# Shaping a minibinder against a fungal hydrolase-fold protein

The target is an alpha/beta hydrolase fold-3 domain-containing protein from Aspergillus kawachii. Its site spans helices and loops bearing aromatic, polar and charged side chains.

Target sequence: MFGSRPSKTGDPALAIQYRLSRDKKTTFPAALQDGITAYIYALEILKIPLSQIAFAGESAGGNLVMALLCYINEETPMLPLPCCAILSSPWVDLSSKAIKNVPLNRNYNTDFIKQNFLDWGRKAFTPEGWDSSNSWITFLGNETQLDVPVFVNTGTSEVLYDDIMKFAENLREKGNEVEVLESLNAAHVPYRLGKNWNMEEAQAICLKTMTKFLEKTGV

Starting binder, 92 residues in four helices: MKYAERLKEVLDELREMREDGEDDFDIMMAAPASVYTIMQQSPDEERERLLRQRDKFNDIMDKFLDAVDNDEDDAMYDLVEDAMDVIEELMD

In silico complex, binder last:
């Protein structure tokens, strides 16, 4: 696997995670349904205390975490919210306009994530007949009060940087508790850029900061 | 660390991922991520060289994503090798 996950740092909490893969069924709401099923399983079958459950996701998985939180808040008041959310380089604007603007992004030459990968992921995630700006899959500009503490990490050299920082600012304006870690000169998903990319110090800072955030939120 | 030494370490890591049976999708993401990260830490001359290879990585990625959509495992394998070849060219 590329990089390290927060759960590999000795964290006792169960993390529900999702990444884009070659999996053929990734459209909304399939991943959301899988996430809800896993959450219910953790609560009701595994009997994991709520204080030990965090939602964590990177890139498209960060998008899924947002969808889970919004779904629980709006559609299933019987399900409790997790103790916190961890968003690593979350992909928060899937609109065609945002993707078309990537070549104009000030970090275009410093990130390996380009319009082709983003457009591929948009098609894989967006249901047929939906506009990818739909508020269930694009959260930038559609922020709500989540009622959980949120940790957001972004590399300052990734094309998603400006979207992520605006998203975090908007979350705070809605009254959410948000901690942001900017990984200086890092590309997409900084905590995965370890030893072989000369980013050991940045990775260690990311993992340590995530661990401190988890401890602070009851984990 | 020296630029060429860094690229060799990346290439060795990518080959180890392959020998360990890692998914070609993960290896394909790691290859350009590693190069772009090294580019950020490199002098302007080396950065210019890396930027000229950007289009090669982007072209390889386009083909790779198409191969993923069509479940073409042999094409995916070959395209990962192509990405590693780009890294070898940068070591020159």
């Amino acid at each position: 696997m590329f990089g390290s996950r927060p759960s590999k740092t000795g964290d006792p909490a169960l993390a529900i995670q999702y990444r884009l893969s070659r999996d053929k069924k990734t459209t909304f709401p399939a991943a959301l349904q899988d996430g809800i099923t896993a959450y219910i399983y953790a609560l009701e079958i595994l009997k994991i205390p709520l204080s030990q459950i965090a939602f964590a996701g990177e890139s498209a998985g960060g998008n899924l975490v947002m969808a889970l939180l919004c779904y629980i808040n709006e559609e299933t008041p019987m399900l409790p919210l997790p103790c916190c959310a961890i968003l690593s380089s979350p992909w928060v604007d899937l609109s065609s306009k945002a993707i078309k603007n990537v070549p104009l992004n000030r970090n275009y030459n410093t990130d390996f994530i380009k319009q082709n990968f983003l457009d591929w992921g948009r098609k894989a995630f967006t249901p047929e007949g939906w506009d990818s700006s739909n508020s269930w899959i694009t959260f930038l500009g559609n922020e709500t009060q989540l009622d959980v503490p949120v940790f957001v990490n972004t590399g300052t050299s990734e094309v998603l940087y400006d979207d992520i920082m605006k998203f975090a600012e908007n979350l705070r304006e809605k009254g959410n508790e948000v901690e942001v870690l900017e990984s200086l000169n890092a590309a997409h998903v900084p905590y995965r850029l370890g030893k072989n990319w000369n980013m050991e110090e940045a990775q260690a800072i990311c993992l340590k900061t995530m661990t401190k955030f988890l401890e602070k939120t009851g984990v | 660390m020296k630029y060429a030494e860094r690229l060799k370490e990346v290439l060795d890591e990518l080959r180890e991922m392959r020998e360990d049976g890692e998914d070609d999708f993960d290896i394909m993401m790691a290859a350009p991520a590693s190069v772009y990260t090294i580019m950020q830490q490199s002098p302007d001359e080396e950065r210019e060289r890396l930027l000229r290879q950007r289009d090669k990585f982007n072209d390889i990625m386009d083909k790779f994503l198409d191969a993923v959509d069509n479940d073409e495992d042999d094409a995916m394998y070959d395209l990962v090798e192509d990405a590693m070849d780009v890294i070898e060219e940068l070591m020159d």

Every structure and every effect on binding here is computed, not measured. Each trial mutates the running best, initially the starting binder, and residues belong to the binder unless marked as the target's.

## Around target Asn196 and Trp120

Thr37 rests against target Met199. Is predicted binding enhanced by Thr37 to Asn? No, it is essentially unaltered, and the mutation is not kept. Asn37 hydrogen-bonds to the backbone of target Ala187, and Phe25 reaches target Leu20. The gains may simply offset the lost packing.

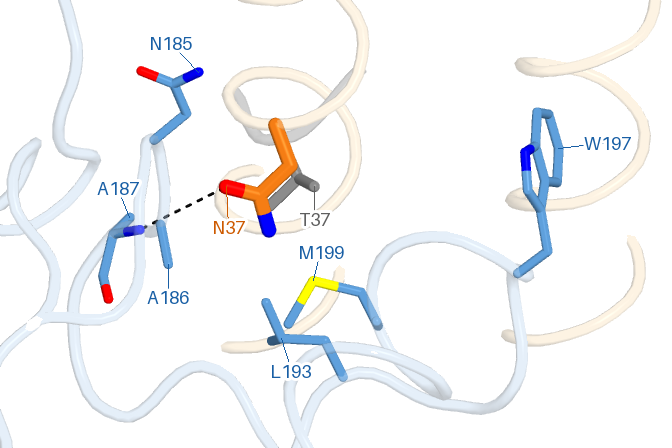
Thr37 to Asn, with the old side chain gray, the new one orange and target residues, including Ala187 and Met199, blue. Throughout, dashed lines are the polar contacts of just the one model drawn; the text follows the consensus of the predictions, so the two can differ.

Asp69 hydrogen-bonds to target Trp120, and Met76 touches target Arg22. With Asp69 to Ile and Met76 to Trp, is predicted binding stronger or weaker? Much weaker. The binder can no longer be placed reliably. Losing the hydrogen bond or adding bulk could be responsible.

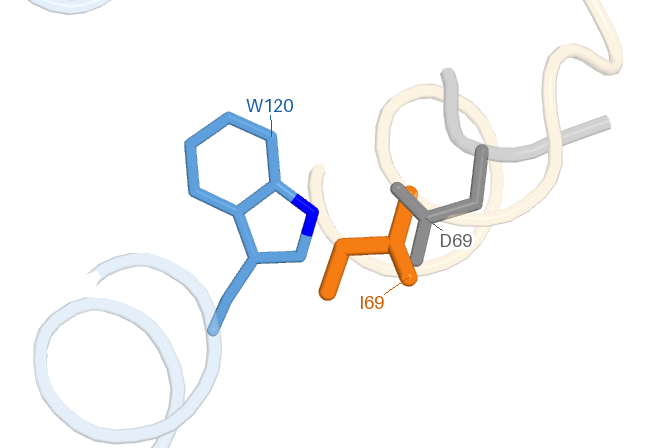
Asp69 to Ile beside target Trp120, with the variant laid onto the earlier pose.

Glu13 hydrogen-bonds to target Asn196. Does modelled binding survive Glu13 to Arg intact? Yes, intact, though Glu stays. Arg13 touches the same residue without the bond, suggesting that neither bond nor charge matters much here.

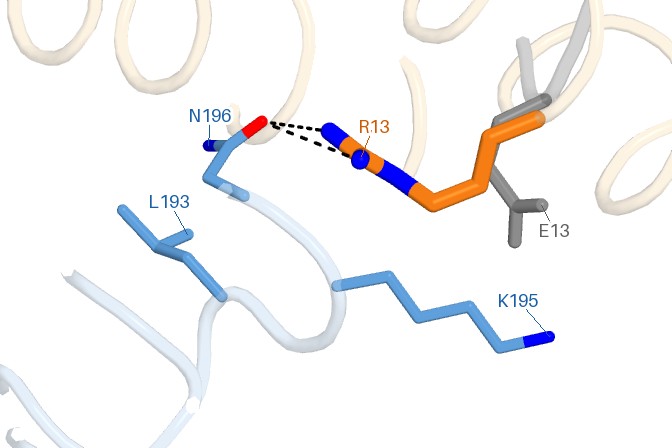
Glu13 to Arg near target Lys195 and Asn196.

Leu65 nestles against target Phe117 and Trp120, while Asp73 forms a salt bridge with target Arg22. Do Leu65 to Asp and Asp73 to Lys enhance predicted binding? No, it is greatly diminished. No reliable bound arrangement emerges. Either mutation could hurt: one brings charge to an aromatic patch, and the other sets positive against positive.

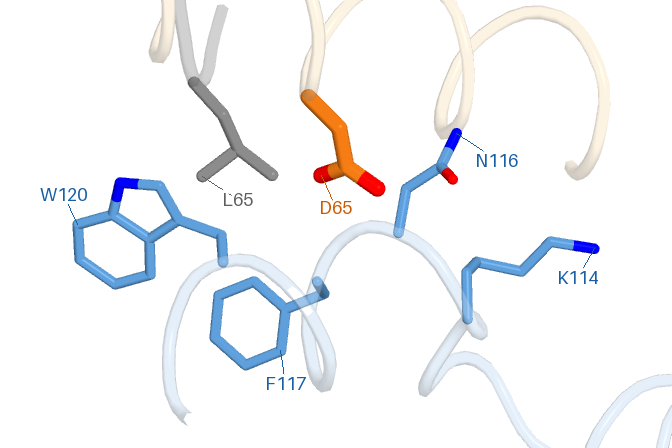
Leu65 to Asp near target Phe117 and Trp120.

Phe25 also lies against target Phe117 and Trp120. Pick the word for computed binding after Phe25 to Trp: stronger or weaker? Neither; about equal, so Phe stays. Trp25 keeps both partners, and its larger ring apparently adds little.

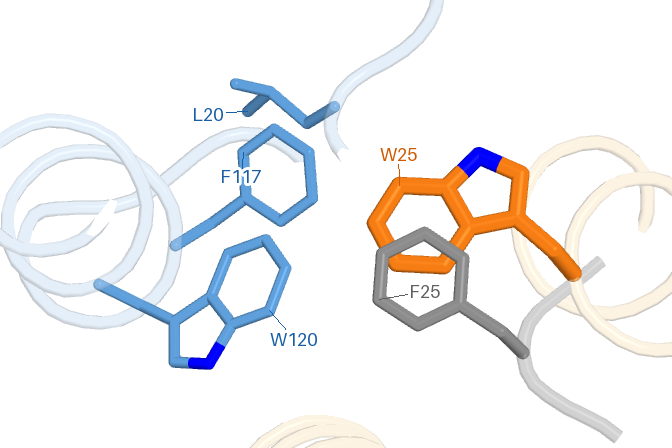
Phe25 to Trp beside target Leu20, Phe117 and Trp120.

At that same aromatic contact, does predicted binding survive Phe25 to His intact? No, it weakens. His25 only grazes target Leu20 and Phe117, and Asp73 loses its salt bridge. The smaller, more polar ring probably covers this patch less well than Phe or Trp.

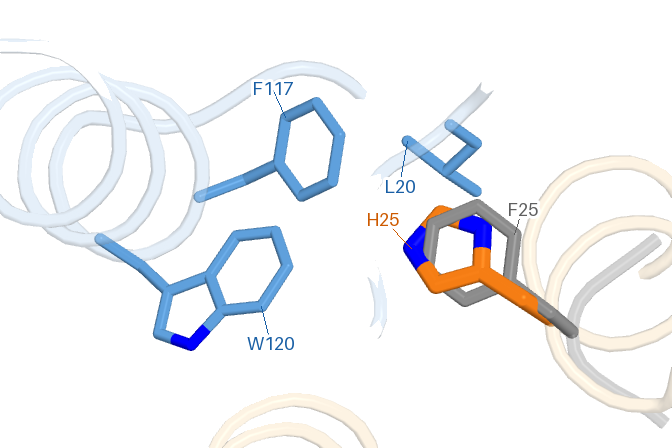
Phe25 to His beside target Leu20, Phe117 and Trp120.

## Helix 2 and its surroundings

Thr37 touches target Met199, and Met76 touches target Arg22. Is modelled binding enhanced by Thr37 to Asn with Met76 to Gln? No, it is essentially unaltered, and the starting binder remains the running best. Asn37 keeps its neighbour, Gln76 has no lasting partner, and Asp73 loses its salt bridge. These contacts with target Arg22 seem dispensable.

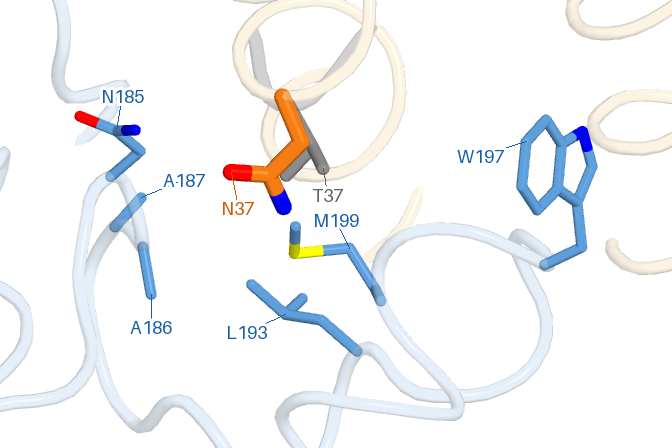
Thr37 to Asn near target Ala187 and Met199.

Gln40 leans on target Thr110, and Gln41 hydrogen-bonds to target Asn198. Is predicted binding stronger or weaker with Gln40 to Asn and Gln41 to Asn? Stronger, and both join the running best. Asn40 adds a hydrogen bond to the backbone of target Thr110, Asn41 switches to touching target Met199, and Thr37 meets target Leu193. Shorter amides may fit these loops more closely, though neither mutation is tested alone.

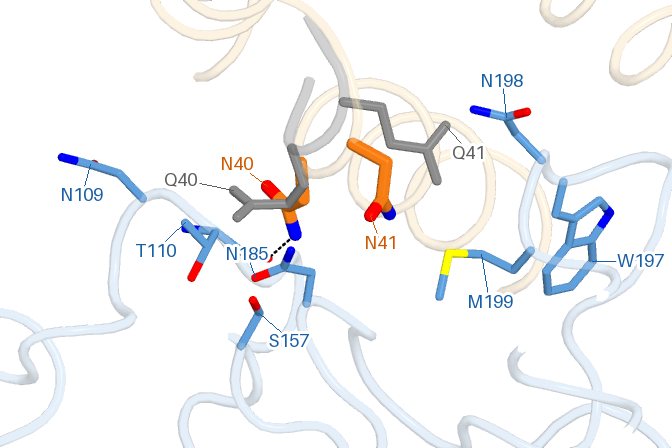
Gln40 to Asn and Gln41 to Asn near target Thr110, Asn198 and Met199.

Arg6 lies against target Asn198. Does computed binding survive Arg6 to Lys intact? Yes, intact, but Arg stays. Lys6 keeps the contact, as seems reasonable for another long, positive side chain.

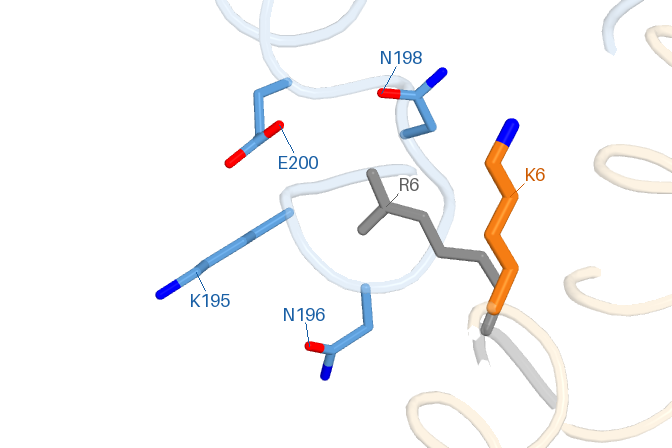
Arg6 to Lys near target Asn196 and Asn198.

Asp24, on helix 2, has no lasting contact with the target. Is predicted binding enhanced by Asp24 to Leu? Yes, enhanced, and the mutation is carried forward. Leu24 has no partner either, but Asn40 gains a hydrogen bond to the backbone of target Asn185, while Arg6 leaves target Asn198. The effect is presumably indirect.

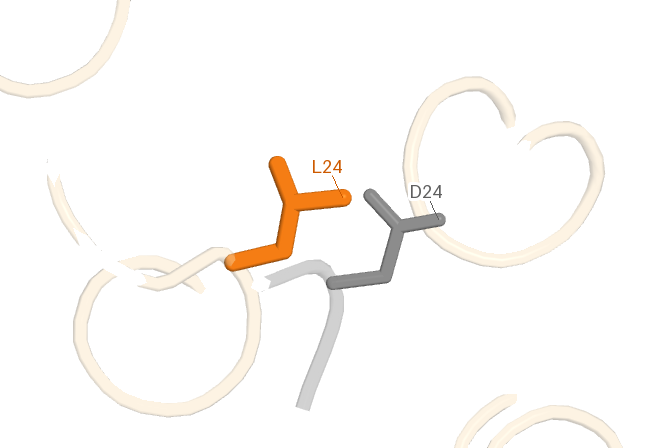
Asp24 to Leu, with no target residue close enough to draw.

Met28 has no regular partner, while Thr37 now touches target Ala186 and hydrogen-bonds to the backbone of target Ala187. With Met28 to Gln and Thr37 to Asn, is modelled binding stronger or weaker? Stronger, and both enter the running best. Gln28 stays unengaged, and Asn37 keeps the backbone bond and touches target Met199. Glu13 meets target Lys195 and Asn58 meets target Lys114, although hydrogen bonds to target Ser157 and Asn185 disappear. Asn37 makes little difference in earlier trials, so the gain may come from Gln28, the changed surroundings or both.

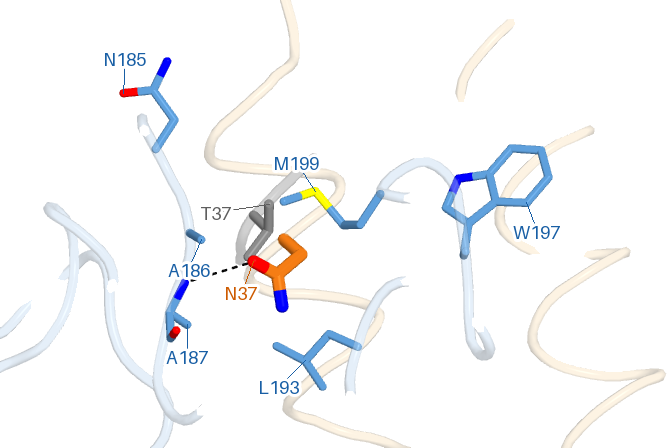
Thr37 to Asn near target Ala186, Ala187 and Met199.

Ala33 sits against target Phe112, and Asn40 hydrogen-bonds to the backbone of target Thr110. Does predicted binding survive Ala33 to Leu and Asn40 to Ala intact? No, it weakens sharply. Leu33 additionally reaches target His188 and Leu193, but Ala40 lacks the bond, and Asn58 loses target Lys114 and Asn116. Crowding, the missing bond or both may be to blame.

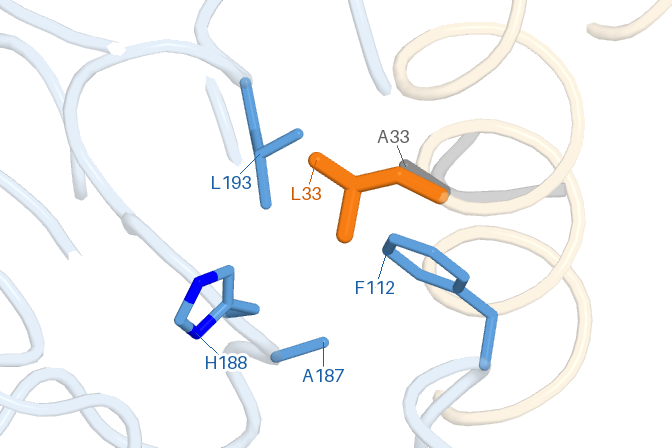
Ala33 to Leu near target Phe112, His188 and Leu193.

## The binder's periphery and helix 1

Neither Gln53 nor Glu81 consistently touches the target. Do Gln53 to Val and Glu81 to Gln enhance computed binding? No, it is essentially unaltered, and neither is kept. Both positions remain unengaged. Among several shifts elsewhere, Asp73 loses its salt bridge, again at little apparent cost.

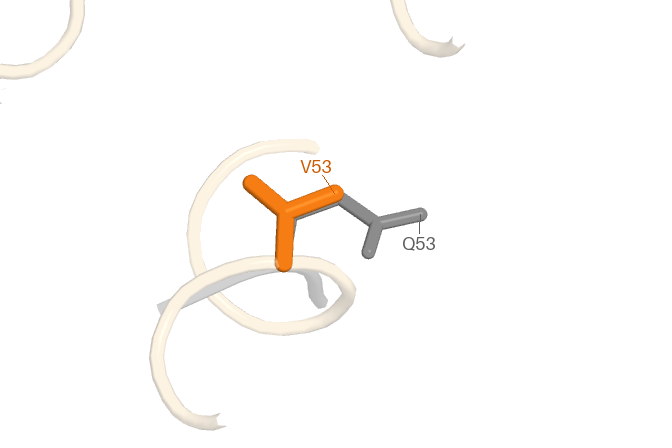
Gln53 to Val, with no target residue close enough to draw.

Arg6 now rests on target Trp197 and Asn198. In this setting, does Arg6 to Lys make predicted binding stronger or weaker? Neither; about equal, and Arg stays. Lys6 touches target Asn196 and Trp197, suggesting an adaptable edge of the interface.

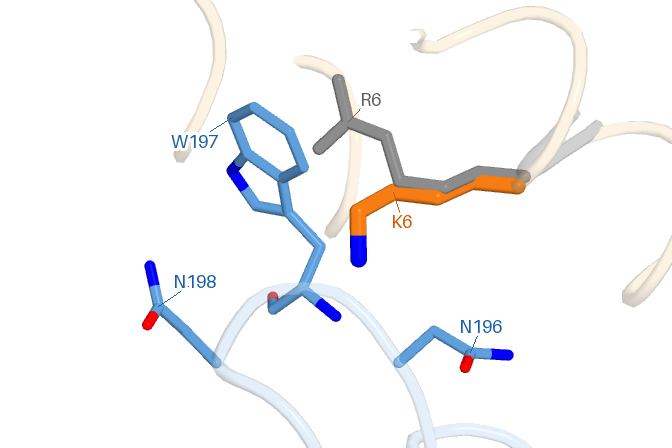
Arg6 to Lys near target Asn196, Trp197 and Asn198.

Tyr3 makes no sustained target contact. Does modelled binding survive Tyr3 to Phe intact? Yes, intact, leaving the running best unchanged. Phe3 makes none either, so the hydroxyl probably matters little. Elsewhere, Arg54 meets target Lys114.

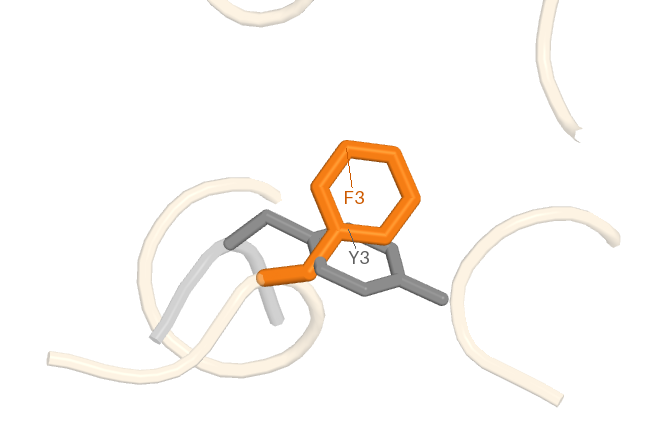
Tyr3 to Phe, with no target residue close enough to draw.

Glu13 touches target Lys195, while Glu22, in a loop, has no regular partner. Is predicted binding enhanced by Glu13 to Val and Glu22 to Leu? No, it is greatly diminished. Val13 meets target Trp197, Leu22 stays unengaged, and the binder shifts. Phe25 leaves target Phe117 and Trp120 for target Arg192, and Asp26 loses a salt bridge to target Arg19. Since Arg is tolerated earlier, position 13 may prefer a long polar side chain, but Leu22 could also be responsible.

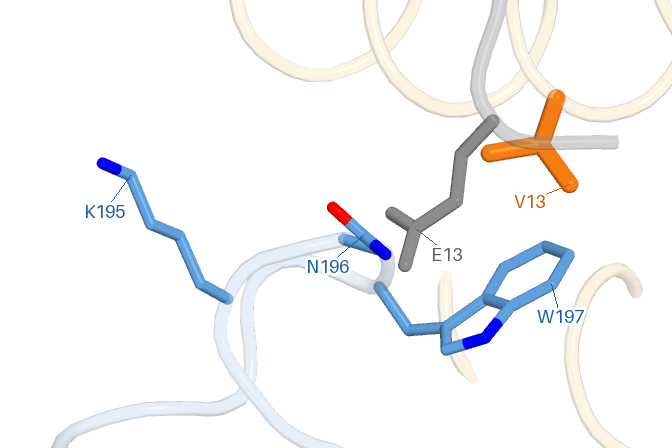
Glu13 to Val near target Lys195, Asn196 and Trp197.

## Around target Phe112

Pro32 and Ala33 both lie against target Phe112. Pick the word for computed binding after Pro32 to Gln and Ala33 to Asp: stronger or weaker? Weaker. Both still touch the ring, but Asp33 sits near the negative target Asp111. Repulsion is a plausible cause, and replacing proline may also alter the helix.

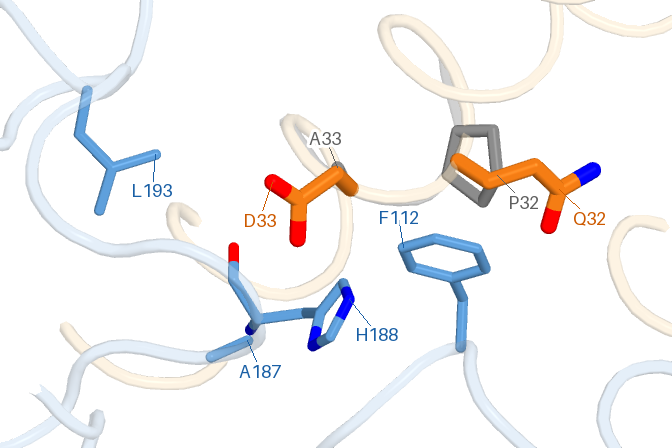
Ala33 to Asp and Pro32 to Gln near target Phe112 and His188.

Tyr36 covers target Thr110, Asp111 and Phe112, and Asn37 hydrogen-bonds to the backbone of target Ala187. Does predicted binding survive Tyr36 to Trp and Asn37 to Ile intact? No, it weakens greatly. Trp36 keeps those neighbours and bonds to the backbone of target Asp111. Ile37 touches target Leu193, Trp197 and Met199, but its side chain cannot hydrogen-bond. That loss or the larger ring may outweigh the new contacts.

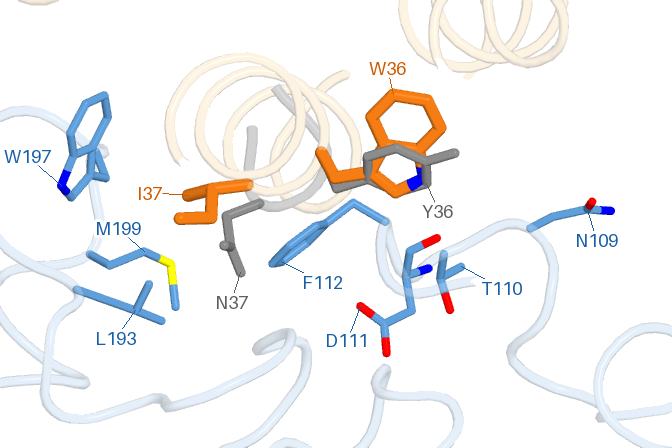
Tyr36 to Trp and Asn37 to Ile near target Asp111, Phe112, Trp197 and Met199.

## The whole interface

The best design overall carries Asp24 to Leu, Met28 to Gln, Thr37 to Asn, Gln40 to Asn and Gln41 to Asn. Its interface is modelled confidently, and its predicted binding is far better than the starting binder's.

Final sequence: MKYAERLKEVLDELREMREDGEDLFDIQMAAPASVYNIMNNSPDEERERLLRQRDKFNDIMDKFLDAVDNDEDDAMYDLVEDAMDVIEELMD

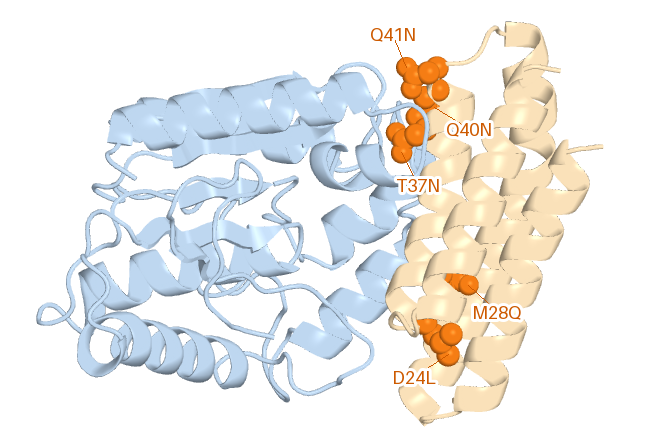
The final complex, with the target pale blue, the binder pale orange and side chains that differ from the start as orange spheres.

The predictions favor nonpolar cover for the target's rings. Phe or Trp at 25 joins Met29 and Leu65 against target Phe117 and Trp120, while compact Pro32 and Ala33 join Tyr36 against target Phe112. Along the neighbouring loops they favor short amides, with Asn37, Asn40 and Asn41 bonding to the target's backbone. Leu24 is favored without any lasting contact, and Gln28 is supported only together with Asn37. Position 6 accepts Arg or Lys, and position 13 accepts Glu or Arg.

The predictions argue against His at 25. Less certainly, because these mutations come in pairs, they also disfavor charge at 65, bulk or negative charge at 33, Val at 13, and nonpolar replacements for the hydrogen-bonding side chains at 37, 40 and 69.